# Interface substitutions in a minibinder against a gammaproteobacterial phosphatase

## The starting interface

The starting design was a 75-residue minibinder modelled against the DSP-PTPase phosphatase fused to NAD+ kinase domain-containing protein from Gammaproteobacteria. All structures and binding outcomes described here were computed, not measured.

Target sequence, possibly a single domain: MEFRSDSVQDIFNYLRISEYISTSGQPTEKQFALVKAAGFEDVINLAPHNVENSLANEAEVLSALGINYIHIPVDFGNPTDADFSEFCSVLKSLENKKVWVHCAANMRVSAFIYRYRCTVLGEQSSSAKNELSEIWEPSGVWKDFVS

Starting design: MTTKEEFRKEFKEFKKNLKKKEELFEFLKKYKKDFDSPDEFLEIAYSVANYYNRYVNGGSFSSSSKLLLKLLKEL

In silico complex, binder last:
């Protein structure tokens, strides 16, 4: 018997949000197999393709694992309400399914999840902020986005 | 050309000889003041540190969010 030393918890900037939602920065190709083994069949990526740690063949890797890939590229300098609306629509369509949400470093994602928890799920901001604060303290356009 | 685009151009050349994370942190410190947005600097620093771990450090570096965030805040 051998315990696996690698788990989804080792994925860059990993956070577990709920039974259904886990988030991170960019997983590796091998780490997506761990994501599948953990029961995730849907992945949302909020990073544009040109970030330094992107996985060039991500769509192909996920397809080979039988994971549905949803790409909502968010410009880090300009997150929009339209980006957020698309994200919320996708999450609603995946209700009661495990979904993995990632970007480059979990900065975009932690902000999107915070706003979703506060404005869609009605969670208290003081509670939802705990997970966001694990990643960063938004300023500028991102402070506006999460306000 | 944006500051982020300029950083990427310089990093592409810099990474050819990158061997140690201290070299990466010195490179990041050099460019930190060029970013008007601290959030944009942090985002690119995270992305580049994760690249380093994957392609220079052989993928053995644990990338817990707290450790990387602490190291990058010290920049």
């Amino acid at each position: 018997m051998e315990f696996r030393s690698d788990s989804v918890q080792d994925i860059f900037n990993y956070l577990r949000i709920s039974e259904y939602i886990s988030t991170s920065g960019q997983p590796t190709e091998k780490q997506f197999a761990l994501v599948k083994a953990a029961g995730f069949e849907d992945v949302i990526n909020l990073a544009p393709h040109n970030v330094e740690n992107s996985l060039a063949n991500e769509a192909e890797v996920l397809s080979a694992l039988g994971i549905n890939y949803i790409h909502i590229p968010v410009d880090f300098g300009n997150p929009t309400d339209a980006d957020f609306s698309e994200f919320c629509s996708v999450l609603k369509s995946l209700e009661n399914k495990k979904v993995w949400v990632h970007c480059a470093a979990n900065m975009r994602v932690s902000a999107f999840i915070y706003r979703y928890r506060c404005t869609v799920l009605g969670e208290q901001s003081s509670s939802a902020k705990n997970e966001l604060s694990e990643i960063w303290e938004p300023s500028g356009v991102w402070k506006d986005f999460v306000s | 050309m944006t500051t982020k685009e300029e950083f990427r151009k310089e990093f592409k050349e810099f990474k050819k000889n990158l061997k140690k994370k201290e070299e990466l942190f010195e490179f990041l410190k050099k460019y930190k003041k060029d970013f008007d947005s601290p959030d944009e600097f942090l985002e690119i620093a995270y992305s580049v540190a994760n690249y380093y771990n994957r392609y220079v450090n052989g993928g053995s570096f644990s990338s817990s969010s707290k450790l990387l965030l602490k190291l990058l805040k010290e920049l």

The binder sat on the target mainly through helix 3. Its D39, E40 and E43 lay against target F76, with D39 also hydrogen bonding to target S139 and E43 forming a salt bridge with target R108. Binder L42 and Y46 covered target M107, binder Y46 and N50 met target F12, and binder N50 and R54 hydrogen bonded to target N53. From helix 1, R8 paired with target E52. Each variant was built on, and compared with, the best design so far, called the reference.

## Helices 1 and 3

R8→H/E43→G was compared with the starting design, and the predicted advantage went to the reference by a wide margin. The substitutions removed the side chains that had formed salt bridges with target E52 and R108, and the variant could not be placed reliably on the target. Lost charge pairing was a plausible cause, though neither substitution could be blamed individually.

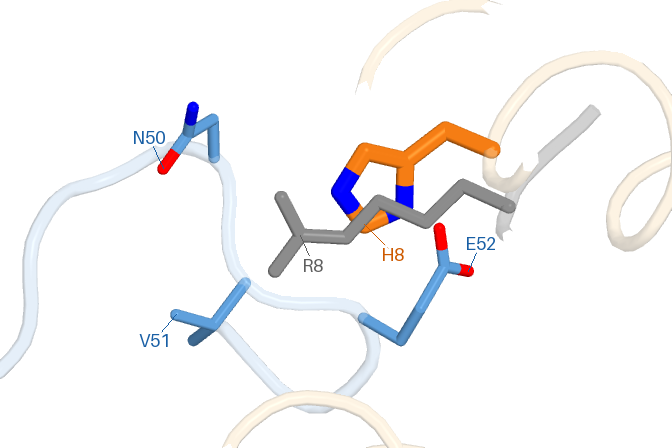
Binder R8→H near target N50, V51 and E52, with the old side chain gray, the new one orange and target residues blue. In every panel, a dashed line is a polar contact in that particular model; some don't hold up in repeat predictions, and the text doesn't count them.

E40→T greatly weakened predicted binding. In helix 3, E40 had rested against target F76, and with threonine no dependable bound arrangement emerged. A short, β-branched side chain may have reached the aromatic ring less well or suited the helix poorly.

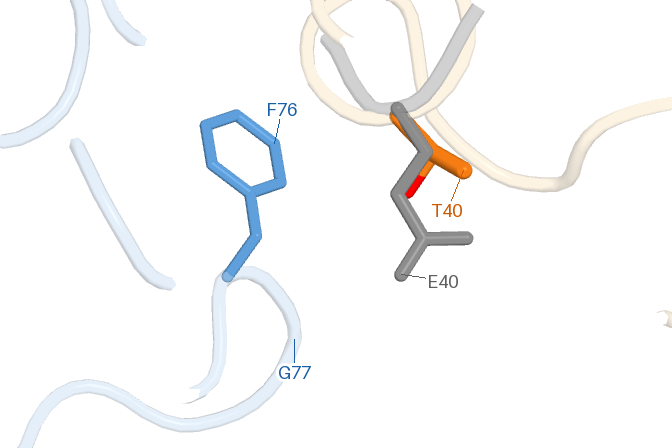
Binder E40→T, laid onto the earlier design's pose, beside target F76 and G77.

In the R8→L/R54→E variant, the binder's modelled hold was essentially unchanged, so the reference stayed. L8 only grazed target E52, and E54 kept contact with target T28 but lost the hydrogen bond to the backbone of target N53. Binder K15 took over the salt bridge to target E52, which may have offset the loss of R8.

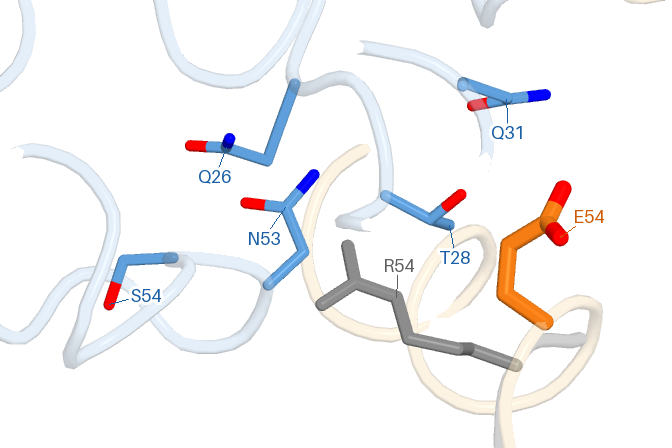
Binder R54→E among target Q26, T28, Q31, N53 and S54.

The S47→I variant far outperformed the reference in predicted binding and replaced it. In helix 3, serine had only brushed target E52, N53 and A104, whereas isoleucine settled against E52 and N53, probably filling space that serine left open. Binder F7 gained contact with target E52, Y46 reached target N13, and R8 hydrogen bonded to the backbone of target N50. Meanwhile, binder V48 left target E52 and binder N50 left target N53.

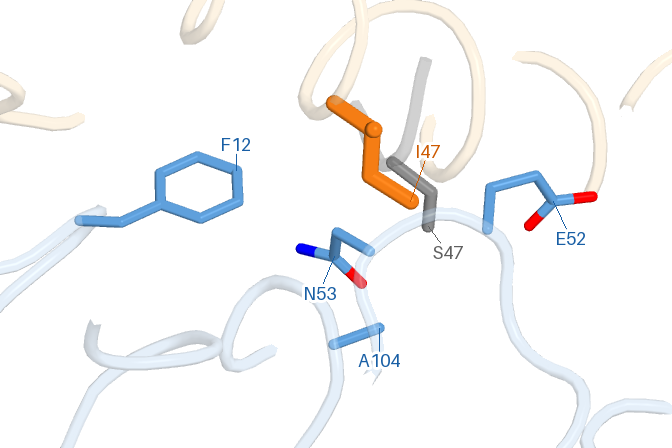
Binder S47→I with target F12, E52, N53 and A104.

The next substitution, E43→Y, badly hurt predicted binding. Tyrosine still lay against target F76 and M107 and also reached A104, but it could not form the salt bridge with target R108. The binder shifted, drawing its F7 and I44 off target E52 and its I47 off target N53. This suggested that the site favored a negative charge over aromatic bulk.

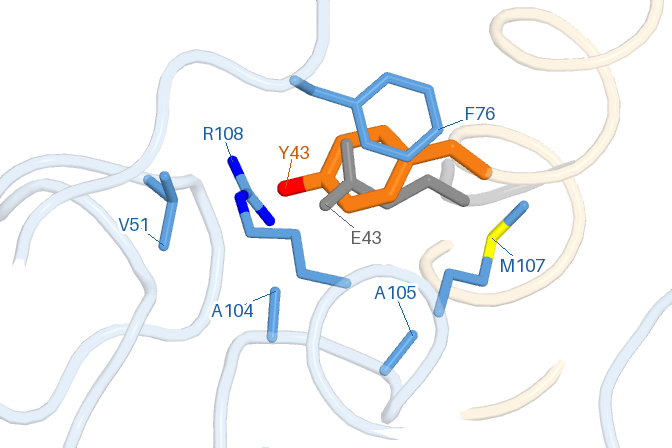
Binder E43→Y with target F76, A104, M107 and R108.

## The loop and positions outside the contact surface

Between S60→G/S63→E and the reference, the computed advantage lay heavily with the reference. Both positions were in the loop before helix 4. S60 had made no lasting contact, and G60 merely skimmed target R4. S63 had touched target F12 and shared a backbone hydrogen bond with target N13, while E63 did neither. Binder S65 and L68 also lost contacts, suggesting a displaced segment for which a new salt bridge from K66 to target E134 did not compensate.

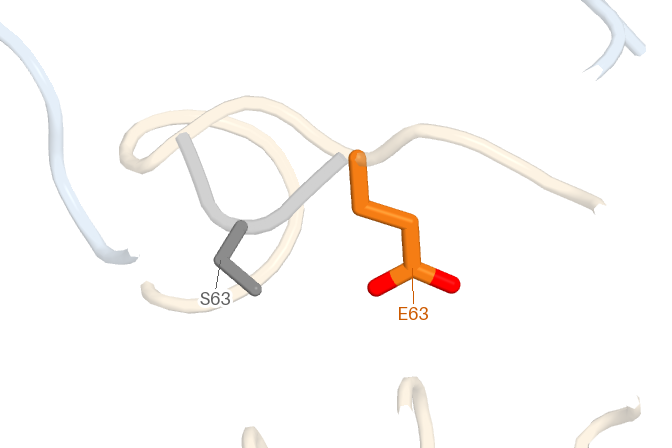
Binder S63→E, with the old binder laid onto the new pose and no target residue close enough to draw.

L28→I sharply weakened modelled binding. Neither side chain at this helix 2 position engaged the target steadily, yet binder S63 lost its hydrogen bond to target N13, S65 left target I135, and L68 left target F12. Moving the side-chain branch point may have disturbed internal packing that positioned the loop and helix 4.

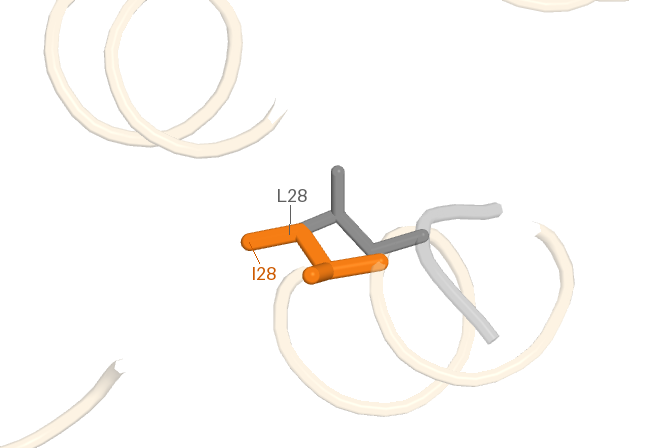
Binder L28→I, with no target residue close enough to draw.

With binder N53→L, the predicted hold on the target was about the same, and the substitution was not kept. This helix 3 position made no persistent target contact as either residue, which probably explained its tolerance. Binder F7 lost contact with target E52 at no evident cost.

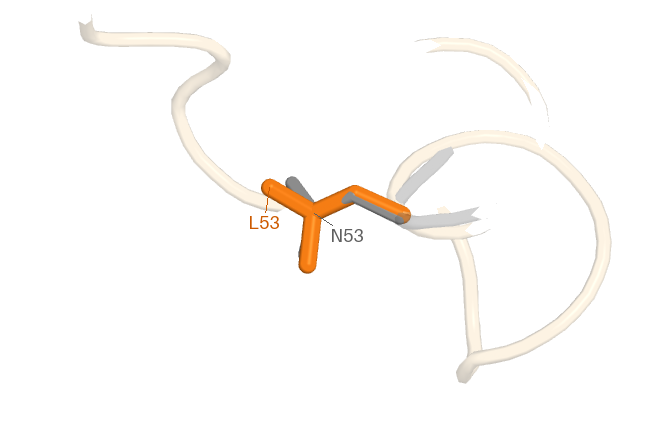
Binder N53→L, with no target residue within drawing range.

The F25→L/D34→E variant outperformed the reference in computed binding, and both substitutions were carried forward alongside I47. Neither helix 2 position held a target contact before or after. Elsewhere, binder S60 came to rest on target R4, while I44 left target E52. These contacts did not clearly explain the gain, and neither substitution was tested alone.

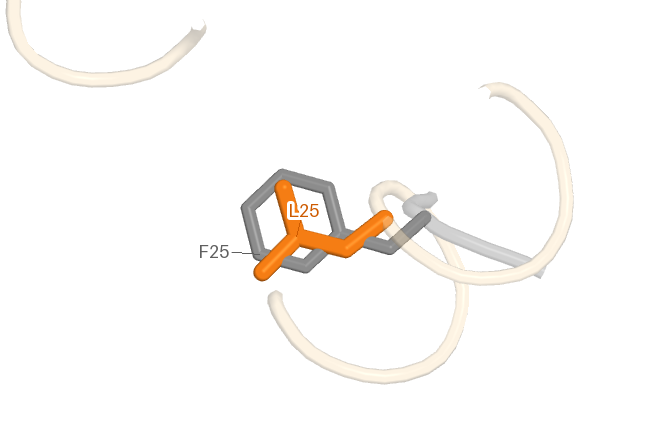
Binder F25→L, with no target residue near enough to show.

## The contact helices and the loop into helix 4

R8→K/Y46→F, examined next, made no appreciable difference to predicted binding and was not adopted. Like arginine, K8 hydrogen bonded to the backbone of target N50. F46 preserved the ring contacts with target F12, N13, A105, M107 and I135 but, lacking a hydroxyl, lost the hydrogen bond to the I135 backbone. The ring therefore seemed to matter more than the hydroxyl.

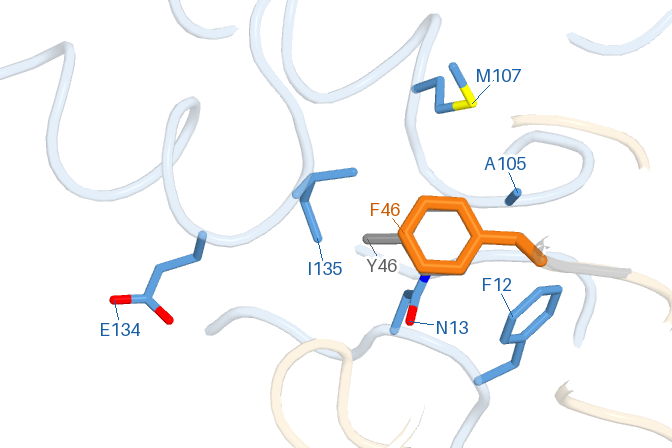
Binder Y46→F among target F12, N13, A105, M107 and I135.

R54→M against the reference was roughly a tie in modelled binding, and the reference stood. By this stage R54 in helix 3 only brushed target T28 and Q31, and methionine made similarly slight contact with T28. The position appeared too peripheral for its charge to matter much.

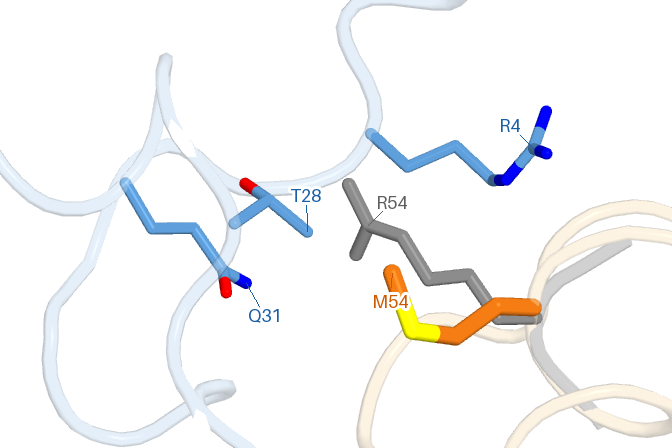
Binder R54→M near target R4, T28 and Q31.

S62→P weakened predicted binding. In the loop, serine had leaned on target D10, whereas proline found no stable partner, and binder S63 and S65 lost their backbone hydrogen bonds to target N13. Proline restricts backbone geometry, and in this variant it may have nudged the loop out of alignment.

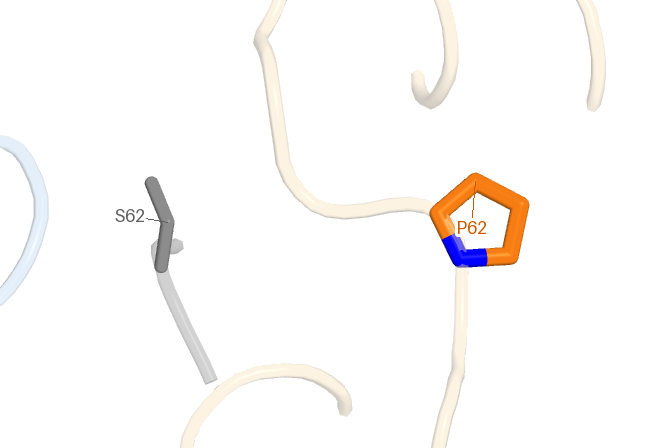
Binder S62→P, with the old binder laid onto the new pose and no target residue in drawing range.

In the S65→I variant, the binder's computed hold was much weaker. S65, in helix 4, had hydrogen bonded through its backbone to target N13 and had also bonded to the backbone of target E134. With isoleucine, no trustworthy placement was found. A bulky nonpolar side chain probably could not fit this close, polar contact.

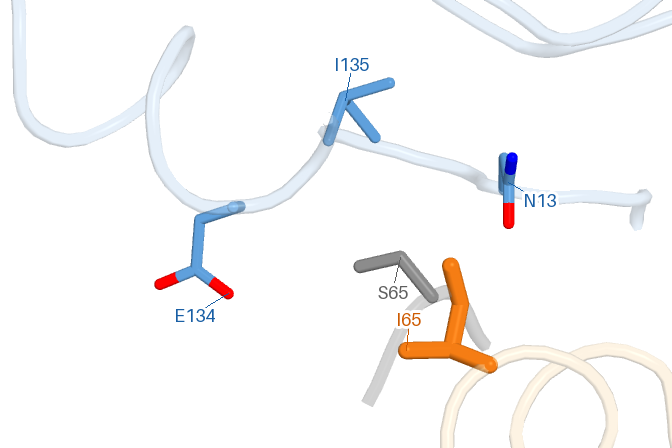
Binder S65→I, laid onto the earlier design's pose, beside target N13, E134 and I135.

The R8→K/S62→P variant approximately matched the reference in predicted binding and did not replace it. K8 kept the hydrogen bond to the backbone of target N50 and added contact with target E52. P62 only grazed target D10, but this time the loop's hydrogen bonds to target N13 survived. The earlier penalty may thus have reflected the loss of those bonds more than proline itself, although why they persisted with K8 was unclear.

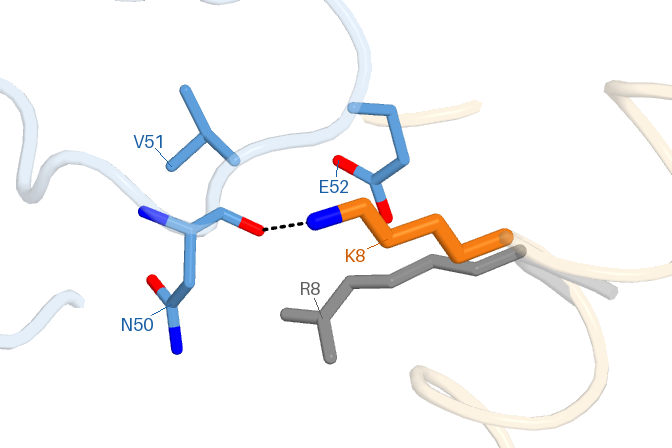
Binder R8→K near target N50, V51 and E52.

Taken alone, Y46→F did not noticeably change modelled binding, and tyrosine was retained. Phenylalanine again occupied the patch around target F12 and M107 without the hydrogen bond to target I135, supporting the inference that the hydroxyl was dispensable.

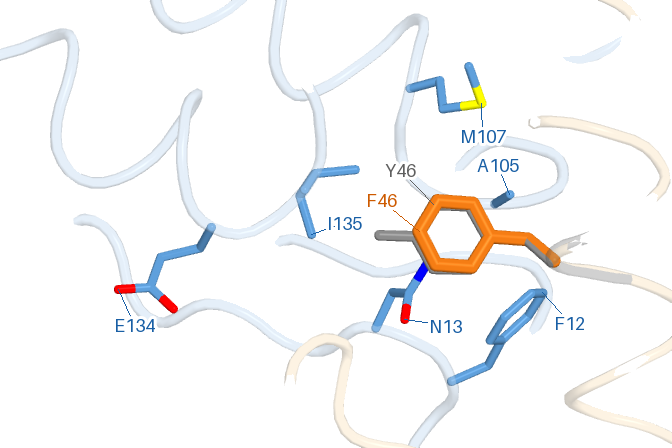
Binder Y46→F with target F12, N13, A105, M107, E134 and I135.

R8→K alone against the reference was also a predicted tie, so arginine stayed. Lysine maintained the hydrogen bond to the backbone of target N50 and touched target E52, while binder I47 lost its own contact with that glutamate. Either long, positively charged side chain seemed adequate here.

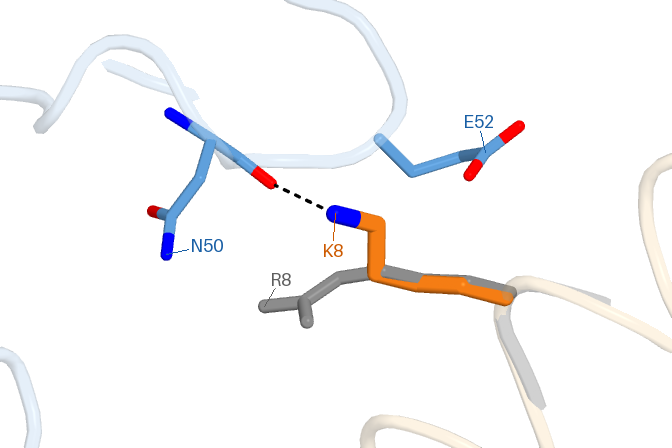
Binder R8→K beside target N50 and E52.

Binder N50→M/S63→P greatly weakened predicted binding. In helix 3, methionine lay against target F12 as asparagine had. In the loop, P63 lost the backbone hydrogen bond with target N13, and elsewhere binder Y46 lost packing against target I135. Proline, with its rigid ring and missing amide hydrogen, was a plausible cause, but its effect was not separated from that of methionine.

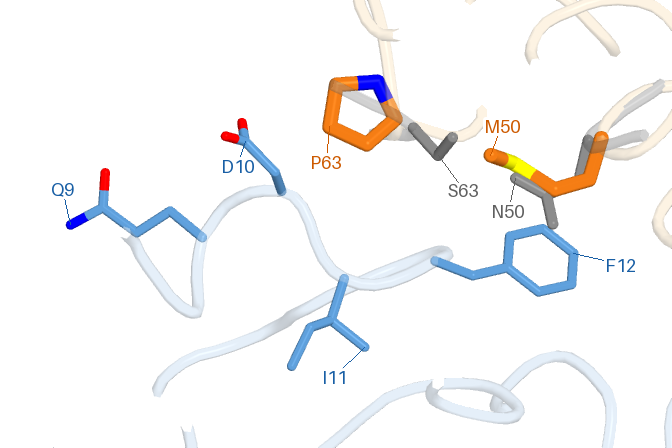
Binder S63→P and N50→M with target Q9, D10, I11 and F12.

## The whole interface

The best design carried F25→L/D34→E/S47→I. It was predicted to bind far better than the starting design, and its interface was modelled with confidence.

Final design: MTTKEEFRKEFKEFKKNLKKKEELLEFLKKYKKEFDSPDEFLEIAYIVANYYNRYVNGGSFSSSSKLLLKLLKEL

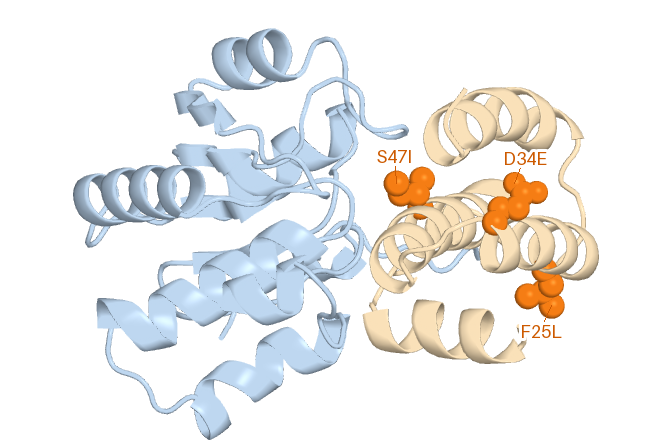
The final complex, with the target pale blue, the binder pale orange and side chains that differ from the start as orange spheres.

The predictions favored a helix 3 with acidic D39, E40 and E43 around target F76, the last paired with target R108. They favored nonpolar L42 against target M107, an aromatic ring at binder position 46, either tyrosine or phenylalanine, and isoleucine over serine at position 47 against target E52 and N53. From helix 1, F7, F11 and K15 surrounded target E52, while binder positions 8, 53 and 54 tolerated change.

They also favored a loop and helix 4 whose backbone stayed hydrogen bonded to target N13, with small, polar serines at binder positions 63 and 65. The binder changes to avoid were threonine at 40, loss of the acid at 43, isoleucine at 65 and loop substitutions that broke those backbone bonds. Helix 2 mattered despite lying away from the target, with the predictions preferring leucine over isoleucine at position 28 and the L25/E34 pair over the original residues.